The target is N-acetyltransferase 9 (isoform X2, boreoeutherian), possibly one domain of the full protein, and the binder is a nanobody of 118 residues. Structures and binding effects alike are computed, read from a structure prediction model's own scoring of the interface; nothing here is measured. Residues are numbered sequentially along each chain, not by an antibody scheme.

Target sequence: MRSNENTLLLGKKVVLVPYTAEHVPRYHEWMKSEELQRLTASEPLTLEQEYSMQRSWREDTAKCTFIVLDAEKWQARLSTTEESCMAGDVNLFLTDLWDPSLGEIEVMIAEPSCRGRGFGTEAVLMMMSYGKEA

Starting design: EVQLVESGGGLVQPGGSLRLSCTASGMDFRTVDMGWYRQAPGNQRELAATIYSSGSTDYADSVKGRFTISRDKNTVYLQMNSLKPEDTAVYYCHLTAYGRTPAGRNYWGQGTQVTVSS

A model of the two together, with the target as the first chain:
């Protein structure tokens, strides 16, 4: 289990929050996209399988996922949900648990309205910094 | 194409032991979770044990302390000790293949019967 469960990372354009079961319904809607399935080399999963995948990425010590939130929406929200701020995810997979520089980072900006605004670049840089310190 | 081949099921008396094995083939297995589900007659299929790509493990409460999952590359083992009649089920090998994201594919074996009875 990676200890990101109590971590919130604040960036200029994005906020990174731990991937939790409450995010799974929106994540599942993203993954109905054939484009995203192709880009991630995945098949359509059932909602139950999506929850199992989230549990795998929470429980495995080699895997770390943050949900990427639109910082403007997140800061401006009064009665909106965290789900409404979701833009994508950023992932760290450790090939050597003792050397984060051997890890792989992958980002997905799933919301079309969030693409091309520098969210992916900022999320990757924040994950790189997090992986080095941790 | 991915294939999962189980072995090691059979008939055993209560308190006995069995060891299941499952070998996966047909892909690069660097980023997979492997495990065992079981289905008793009249029940839904349930998770018994999972081993993640890091080697971390997860067990159903009903088998903790009696079952041990282990893995050598693309082969997963389930050591079942202190078997009880309620452990009688078809045991299915399961594999989730994923890349560097929480997305991927699921694969199942054909199942192997475990029967615990006097």
């Amino acid at each position: 289990m990676r200890s990101n469960e109590n971590t919130l990372l604040l960036g200029k354009k994005v906020v990174l929050v731990p991937y939790t079961a409450e995010h799974v319904p929106r994540y599942h809607e993203w993954m109905k996209s054939e484009e995203l399935q192709r880009l991630t080399a995945s098949e359509p999963l059932t909602l139950e399988q999506e929850y199992s995948m989230q549990r795998s990425w929470r429980e495995d010590t080699a895997k770390c996922t943050f949900i990427v939130l639109d910082a403007e929406k997140w800061q401006a929200r009064l009665s909106t949900t965290e789900e409404s701020c979701m833009a994508g995810d950023v992932n760290l997979f450790l090939t050597d648990l003792w050397d984060p520089s051997l890890g792989e980072i992958e980002v997905m900006i799933a919301e079309p309205s969030c693409r091309g605004r520098g969210f992916g670049t900022e999320a990757v840089l924040m994950m790189m910094s997090y992986g080095k310190e941790a | 194409e991915v294939q999962l081949v189980e072995s090691g099921g059979g008939l055993v008396q209560p308190g006995g032991s069995l060891r299941l094995s499952c070998t996966a083939s047909g892909m690069d297995f660097r980023t997979v979770d492997m495990g065992w589900y079981r289905q008793a007659p009249g029940n839904q299929r349930e998770l018994a044990a999972t081993i993640y790509s890091s080697g971390s493990t997860d067990y159903a409460d009903s088998v903790k302390g009696r079952f041990t999952i282990s893995r050598d590359k693309n082969t997963v083992y389930l050591q079942m000790n202190s078997l009880k009649p309620e452990d009688t089920a078809v045991y299915y090998c399961h594999l989730t293949a994923y890349g560097r994201t929480p997305a991927g594919r699921n694969y199942w074996g054909q199942g192997t019967q475990v029967t615990v009875s006097s």

The starting design lays all three CDRs on the target. In CDR1, Thr31 packs on the target's Phe93, while Asp33 forms a salt bridge with Lys63 and a hydrogen bond to Ser56, despite lying near the like-charged Asp60. In CDR2, Tyr52 packs on Ser56, Glu59 and Asp60, Ser53 and Ser54 hydrogen-bond to the loop at Asp60 and Thr61, and Asp58 pairs with Arg55. CDR3 covers the rest: Tyr98 on Trp57 and Lys63, Arg100 against Glu104 and Glu106, Thr101 on Glu106, Pro102 among Tyr19, Tyr27 and Trp57, and Gly104, Arg105 and Asn106 along Ser42 and Glu43. This design is the first baseline.

## Pro102Gly

This substitution removes the proline side chain near the tip of CDR3, and computed binding goes down sharply. In the baseline, Pro102 packs on the target's Tyr19, Tyr27 and Trp57. The model does not place the mutant reliably, so no replacement contacts can be described. Glycine has no side chain with which to fill this aromatic pocket, which probably accounts for much of the loss. The baseline is unchanged.

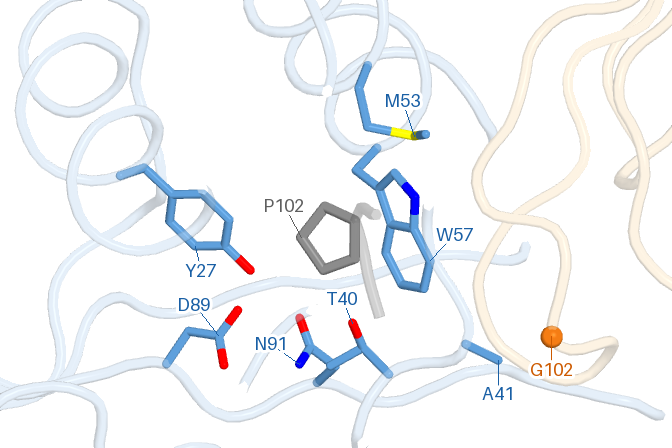
Pro102Gly laid onto the earlier design's pose, with the old side chain in gray, the new one in orange and target residues, including Tyr27, Met53 and Trp57, in blue. Throughout, dashed lines are the polar contacts of just the one model drawn; the text counts only contacts that most of the models share.

## Ser54Leu + Arg100Lys

The double mutant changes CDR2 and CDR3 together, and its computed binding falls far below the baseline. Ser54 gives up its hydrogen bonds to Asp60 and Thr61, and Leu54 packs instead on Ala62, Thr95 and Leu97. Lys100 keeps the salt bridge with Glu104 and gains packing on Phe93, but loses contact with Glu106. Elsewhere, Thr31 leaves Phe93 and Ser53 loses its hydrogen bonds to Asp60. A nonpolar leucine cannot replace serine's polar contacts, a plausible contributor, though the pair alone does not show which substitution matters more. The baseline stands.

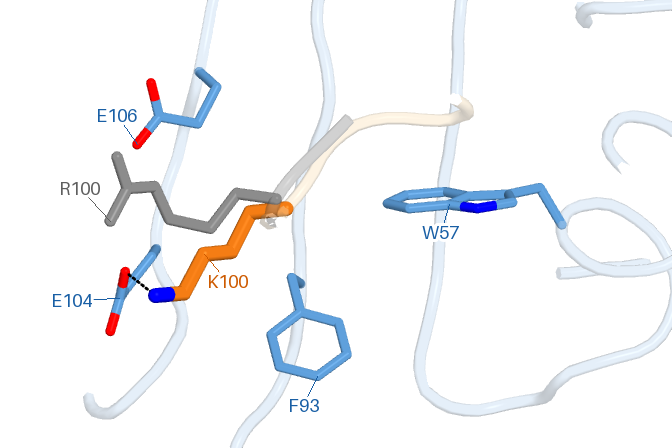
Arg100Lys, shown with target residues Trp57, Phe93, Glu104 and Glu106.

## Ser54Leu

Here the CDR2 substitution is made alone, and computed binding again goes down by a large margin. The baseline serine hydrogen-bonds to Asp60 through its backbone, with further hydrogen bonds to Asp60 and Thr61. For the mutant the model offers no pose firm enough to read contacts from. The result shows that Ser54Leu is damaging by itself, probably because leucine brings a greasy side chain to a spot served by polar contacts. The baseline is kept.

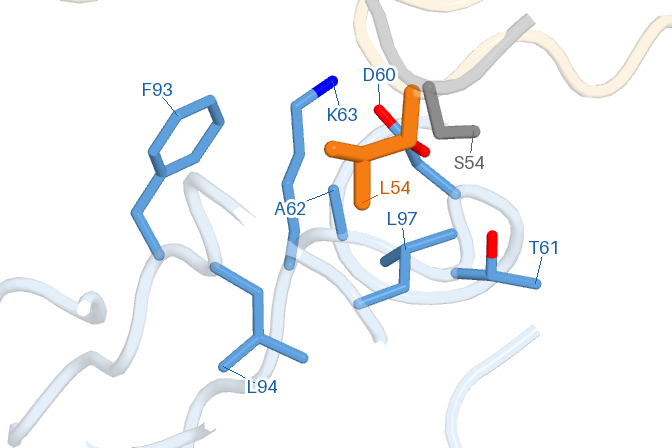
Ser54Leu laid onto the earlier design's pose, with target residues including Asp60, Thr61, Ala62 and Leu97.

## Thr101Arg + Pro102Ala

Two neighbors in CDR3 change at once, and computed binding drops steeply. In the baseline, Thr101 packs on the target's Glu106, and Pro102 sits against Tyr19, Tyr27 and Trp57. Neither new side chain can be located with confidence. Alanine offers less nonpolar surface to the aromatic residues, which may explain part of the fall; the share due to Arg101 cannot be separated. The baseline remains as before.

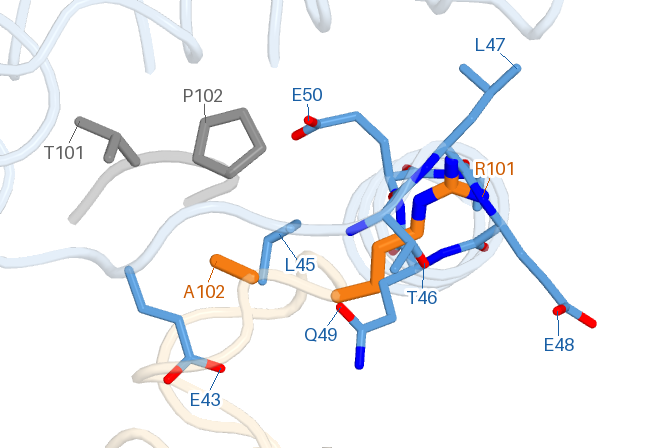
Thr101Arg and Pro102Ala laid onto the earlier design's pose, with target residues from Glu43 to Tyr51.

## Ser56Asn

This CDR2 substitution exchanges one small polar residue for a longer one, and computed binding goes up. Ser56 makes only marginal contact with the target's Glu59, Asp60 and Thr61. Asn56 hydrogen-bonds to the backbone of Glu59. The longer amide side chain probably reaches a partner that serine does not. Asn56 is carried forward, and this mutant becomes the new baseline.

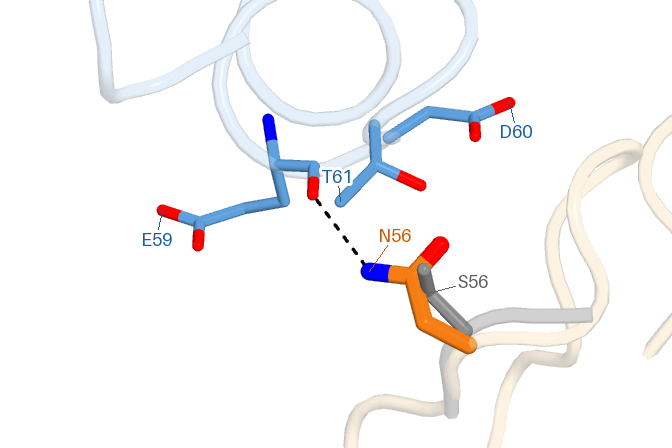
Ser56Asn beside target residues Glu59, Asp60 and Thr61.

## Tyr52Ser

In CDR2, a large aromatic residue gives way to a small polar one, and computed binding goes down sharply. Tyr52 packs on the target's Ser56, Glu59 and Asp60. The predicted position of the mutant is too uncertain to say what Ser52 touches. Serine is much smaller and has no ring, so the broad packing of tyrosine is presumably lost. The baseline still carries Tyr52.

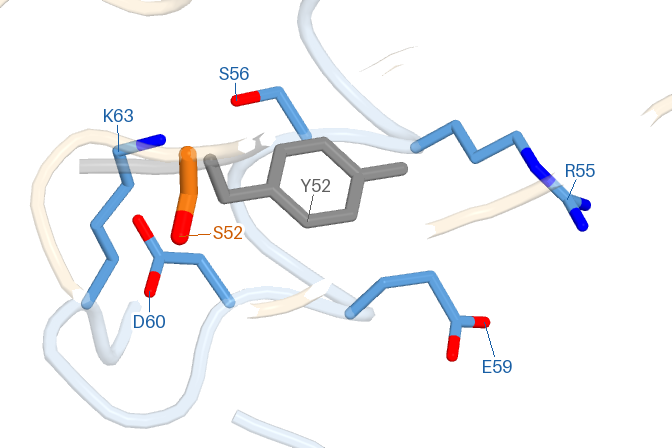
Tyr52Ser laid onto the earlier design's pose, with target residues including Ser56, Glu59 and Asp60.

## Ser53Asp

A negative charge is introduced in CDR2, and computed binding falls heavily. The baseline's Ser53 hydrogen-bonds to the target's Asp60, both from its backbone and through a further contact. No dependable arrangement is predicted for the mutant. Aspartate would bring like charge to Asp60, and repulsion is the likeliest reason for the decline. Ser53 stays in the baseline.

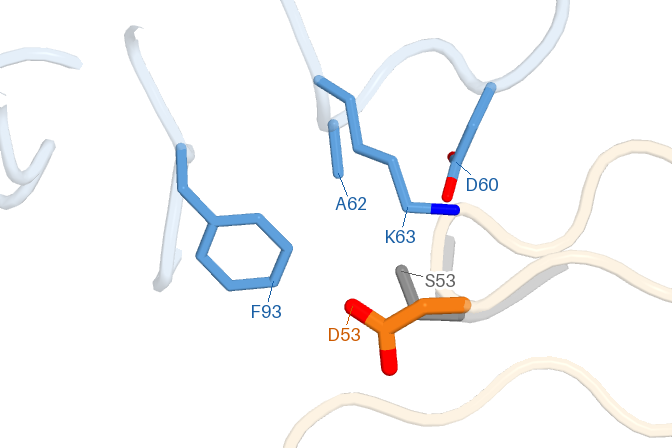
Ser53Asp laid onto the earlier design's pose, with target residues Asp60, Ala62, Lys63 and Phe93.

## Ser54Gly + Pro102Thr

One substitution falls in CDR2 and the other in CDR3; together they lower computed binding greatly. Gly54 retains backbone hydrogen bonds to Asp60 and Thr61 but loses serine's packing on Ala62. Thr102 has no lasting contact where proline packed on Tyr19, Tyr27 and Trp57. The pose also shifts: Tyr98 loses Trp57 and Lys63, while Asn56 turns to Thr61 and the backbone of Arg100 hydrogen-bonds to Ser42. Threonine is more polar than proline, which may suit the aromatic pocket less well, but the two effects are not separable here. The baseline is retained.

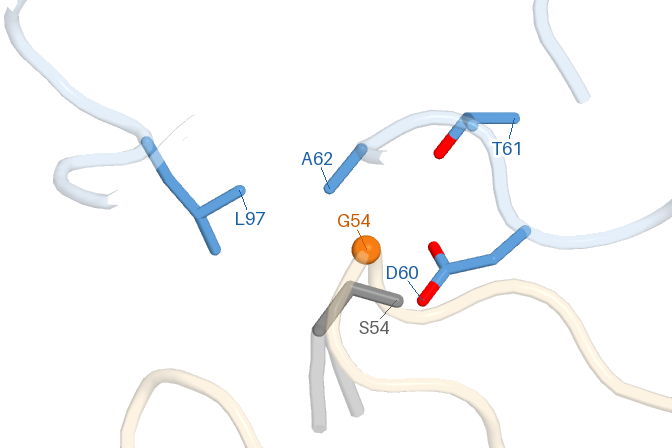
Ser54Gly, with target residues Asp60, Thr61, Ala62 and Leu97.

## Tyr52Asn + Thr101Phe

An aromatic ring is removed from CDR2 while another is added to CDR3, and computed binding goes down by a wide margin. Tyr52 packs on the target's Ser56, Glu59 and Asp60; Thr101 packs on Asn91 and Glu106. The model is unsure where either replacement lies. Asn52 lacks the ring that covers this patch, a likely part of the problem, and Phe101 may or may not add to it. Neither change is adopted.

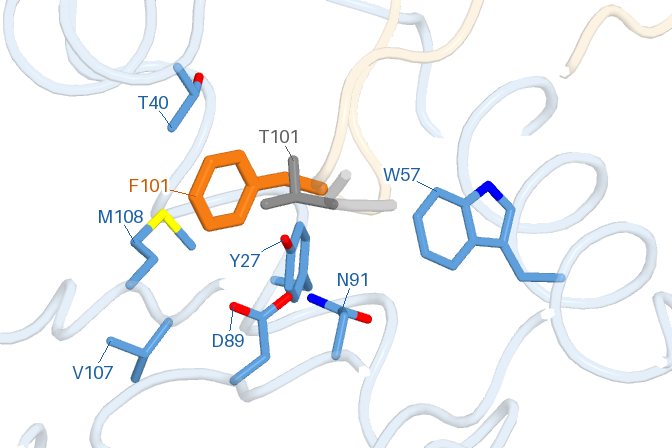
Thr101Phe, with target residues including Tyr27, Trp57 and Asn91.

## Asp58Glu + Arg100Asp

The first substitution lengthens an acidic side chain in CDR2; the second reverses a charge in CDR3. Computed binding goes down sharply. In the baseline, Asp58 forms a salt bridge with the target's Arg55, and Arg100 forms one with Glu104 while packing on Phe93 and Glu106. The mutant's contacts cannot be assigned with any certainty. Asp100 would face two glutamates of its own charge, a probable source of repulsion, although Glu58 is not tested apart from it. The baseline is not replaced.

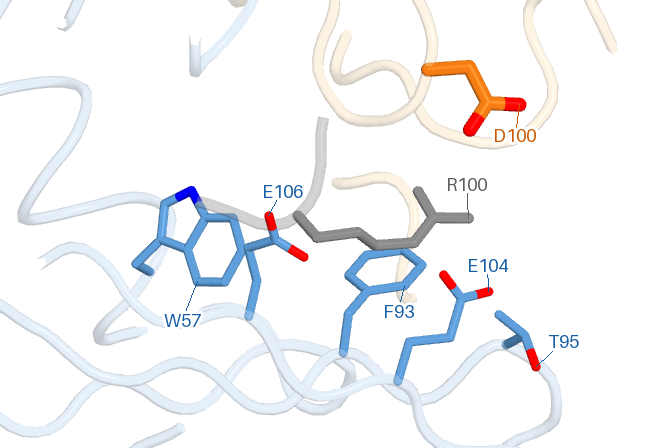
Arg100Asp laid onto the earlier design's pose, with target residues including Phe93, Glu104 and Glu106.

## Thr101Ser

This CDR3 substitution removes a single methyl group, yet computed binding drops a long way. Thr101 packs on the target's Asn91 and Glu106, whereas Ser101 makes only slight contact with Thr40 and Glu106. Arg100 also loses its packing on Glu106. The smaller side chain plausibly fills the site less well, but the lost contacts seem modest beside so large a fall and do not fully explain it. Thr101 is kept.

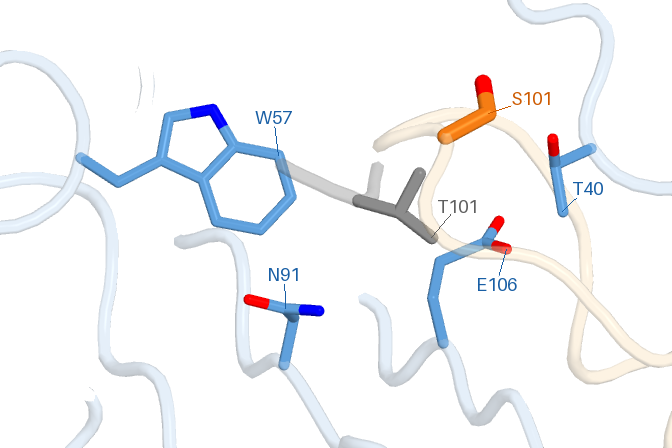
Thr101Ser among target residues Thr40, Trp57, Asn91 and Glu106.

## Asp58Tyr + Gly104Arg

A charged CDR2 residue becomes aromatic and a CDR3 glycine becomes arginine. Computed binding goes down, plainly but less severely than in the other failed mutants so far. Tyr58 still packs on the target's Arg55 but no longer forms a salt bridge. Arg104 keeps the backbone hydrogen bond with Glu43, packs on Met31, Ser42 and Met53, and gains a salt bridge with Glu50. Against this, Thr31 loses Phe93, and the backbones of Ser53 and Ser54 lose hydrogen bonds to Asp60. The lost charge pairing at Arg55 may outweigh the new one, but the pair does not settle it. The baseline holds.

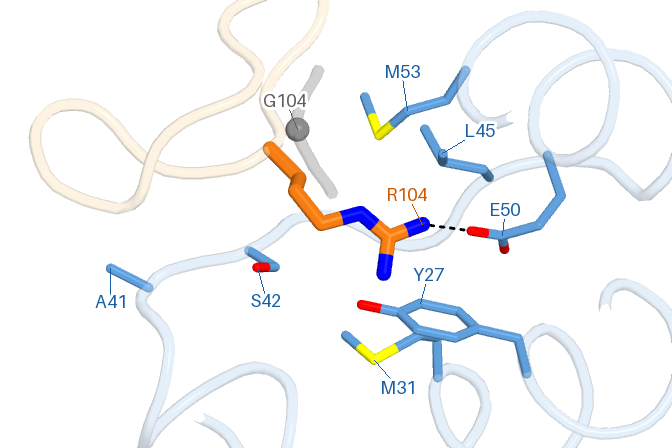
Gly104Arg, with target residues including Met31, Ser42, Glu50 and Met53.

## Pro102Ala

Tested alone, this CDR3 substitution sends computed binding down sharply. The baseline proline packs on Tyr19, Tyr27 and Trp57, while the new alanine has no trustworthy predicted position. Alanine is nonpolar too, so its smaller size is the likelier fault. The result also shows that Pro102Ala is harmful without any change at Thr101. The baseline keeps its proline.

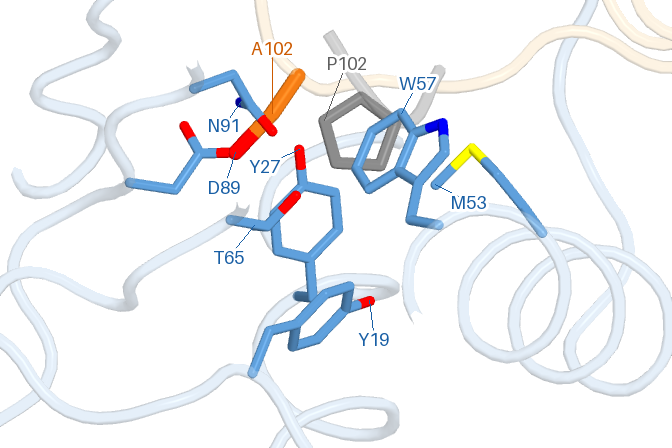
Pro102Ala, with target residues including Tyr19, Tyr27 and Trp57.

## Tyr52Thr

The CDR2 tyrosine is replaced by a small, branched polar residue, and computed binding falls far. Tyr52 packs on the target's Ser56, Glu59 and Asp60; what Thr52 does there cannot be read from so uncertain a prediction. Threonine, like serine, is too small to offer comparable coverage, which probably underlies the loss. The baseline does not change.

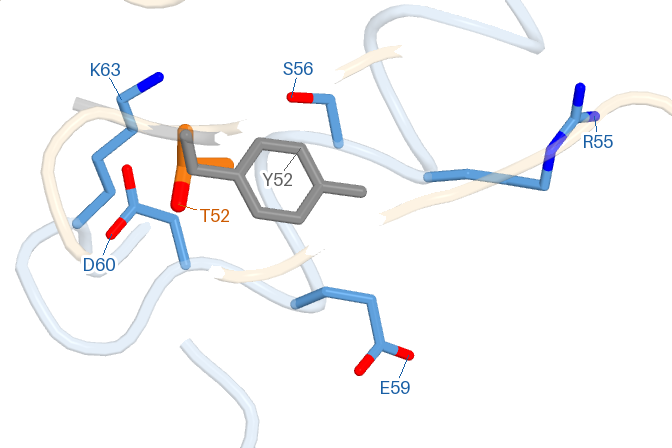
Tyr52Thr, with target residues including Ser56, Glu59 and Asp60.

## Asp33Glu + Ser54Asp

These substitutions lengthen an acidic residue in CDR1 and add another acid in CDR2, and computed binding goes down greatly. Asp33 forms a salt bridge with the target's Lys63 and a hydrogen bond to Ser56; Ser54 hydrogen-bonds to Asp60 and Thr61 and packs on Ala62. The model does not commit to a placement for either new residue. Asp54 probably meets repulsion from Asp60, but the contribution of Glu33 remains unknown. The baseline is left as it is.

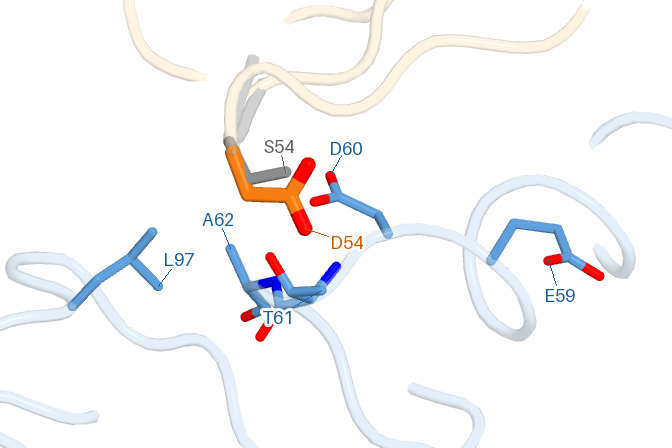
Ser54Asp laid onto the earlier design's pose, with target residues including Asp60, Thr61 and Ala62.

## Asp33Leu

In CDR1, an acid is exchanged for a nonpolar residue, and computed binding goes down sharply. The baseline aspartate pairs with the target's Lys63 and hydrogen-bonds to Ser56, with Asp60 close by. No pose of the mutant is secure enough to describe. Leucine cannot form the salt bridge or the hydrogen bond, and this appears to cost more than is gained by easing the like charge near Asp60. Asp33 remains in the baseline.

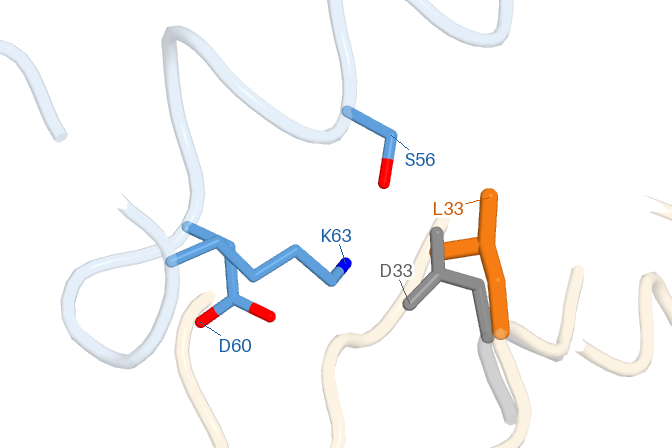
Asp33Leu laid onto the earlier design's pose, with target residues Ser56, Asp60 and Lys63.

## Tyr98Phe + Arg100Ile

Two CDR3 residues become more hydrophobic together, and computed binding goes up. Phe98 keeps tyrosine's packing on the target's Trp57, Lys63 and Phe93 but gives up the hydrogen bond to Lys63. Ile100 loses the salt bridge with Glu104, yet packs on Phe93, Glu104, Ile105 and Glu106. Arg30 in CDR1 now forms a salt bridge with Glu104, and Asn56 hydrogen-bonds to Thr61. Nonpolar side chains probably suit the surface around Phe93 and Ile105, though the gain cannot be divided between the two substitutions. Both are carried forward in the new baseline.

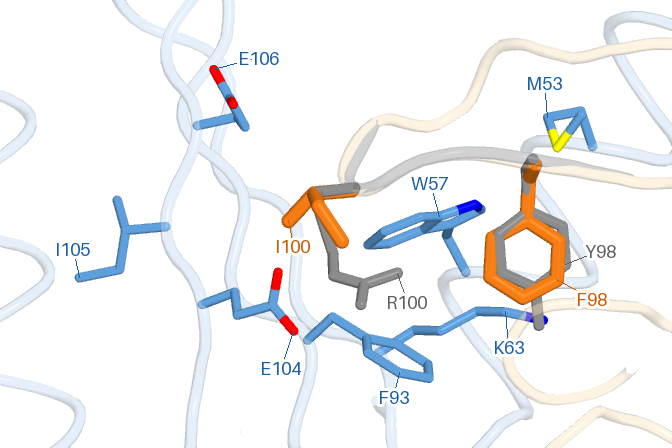
Tyr98Phe and Arg100Ile, with target residues including Trp57, Phe93, Glu104 and Ile105.

## The final design

The best design overall is the starting nanobody with Ser56Asn, Tyr98Phe and Arg100Ile. Its computed binding is better than that of the start, and its interface is predicted with confidence.

Final design: EVQLVESGGGLVQPGGSLRLSCTASGMDFRTVDMGWYRQAPGNQRELAATIYSSGNTDYADSVKGRFTISRDKNTVYLQMNSLKPEDTAVYYCHLTAFGITPAGRNYWGQGTQVTVSS

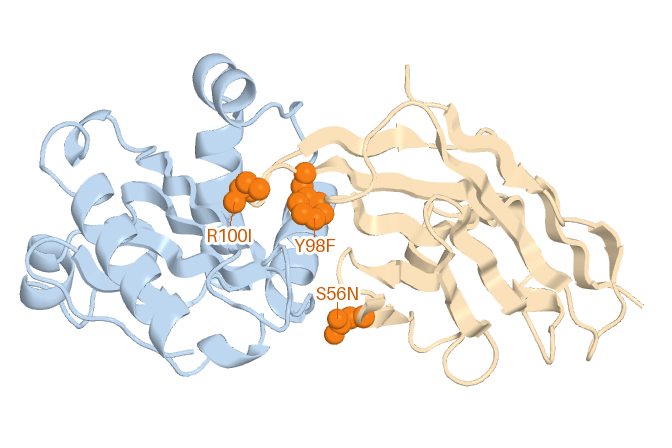
The whole final complex, with the target in pale blue, the binder in pale orange and the side chains that differ from the start as orange spheres.

## What this target wants from a binder

The predictions favor a proline at position 102, packed among Tyr19, Tyr27 and Trp57. Glycine and alanine each fail there alone, and threonine fails alongside another change. They also favor a large aromatic residue at 52, over Ser56, Glu59 and Asp60: serine and threonine both fall short, as does asparagine in a pair.

Around Asp60 and Thr61, small polar residues suit positions 53 and 54. Leucine at 54 is costly, aspartate at 53 is too, and aspartate or glycine at 54 appears only in failing pairs. Asparagine at 56 is favored for its added polar reach. Position 33 needs an acid to meet Lys63; aspartate serves, while glutamate is untested alone. Aspartate at 58, paired with Arg55, is best left in place, although both of its replacements were tested only in pairs.

Threonine at 101 is sensitive even to the loss of a methyl group, and the larger residues tried there come only in failing pairs. At 98 and 100, phenylalanine and isoleucine are favored together, which suggests that packing near Trp57, Phe93 and Ile105 can make up for a lost hydrogen bond and salt bridge. An acid at 100, facing Glu104 and Glu106, is best avoided. Glycine at 104 is the safer choice, since arginine's extra contacts do not rescue its pair.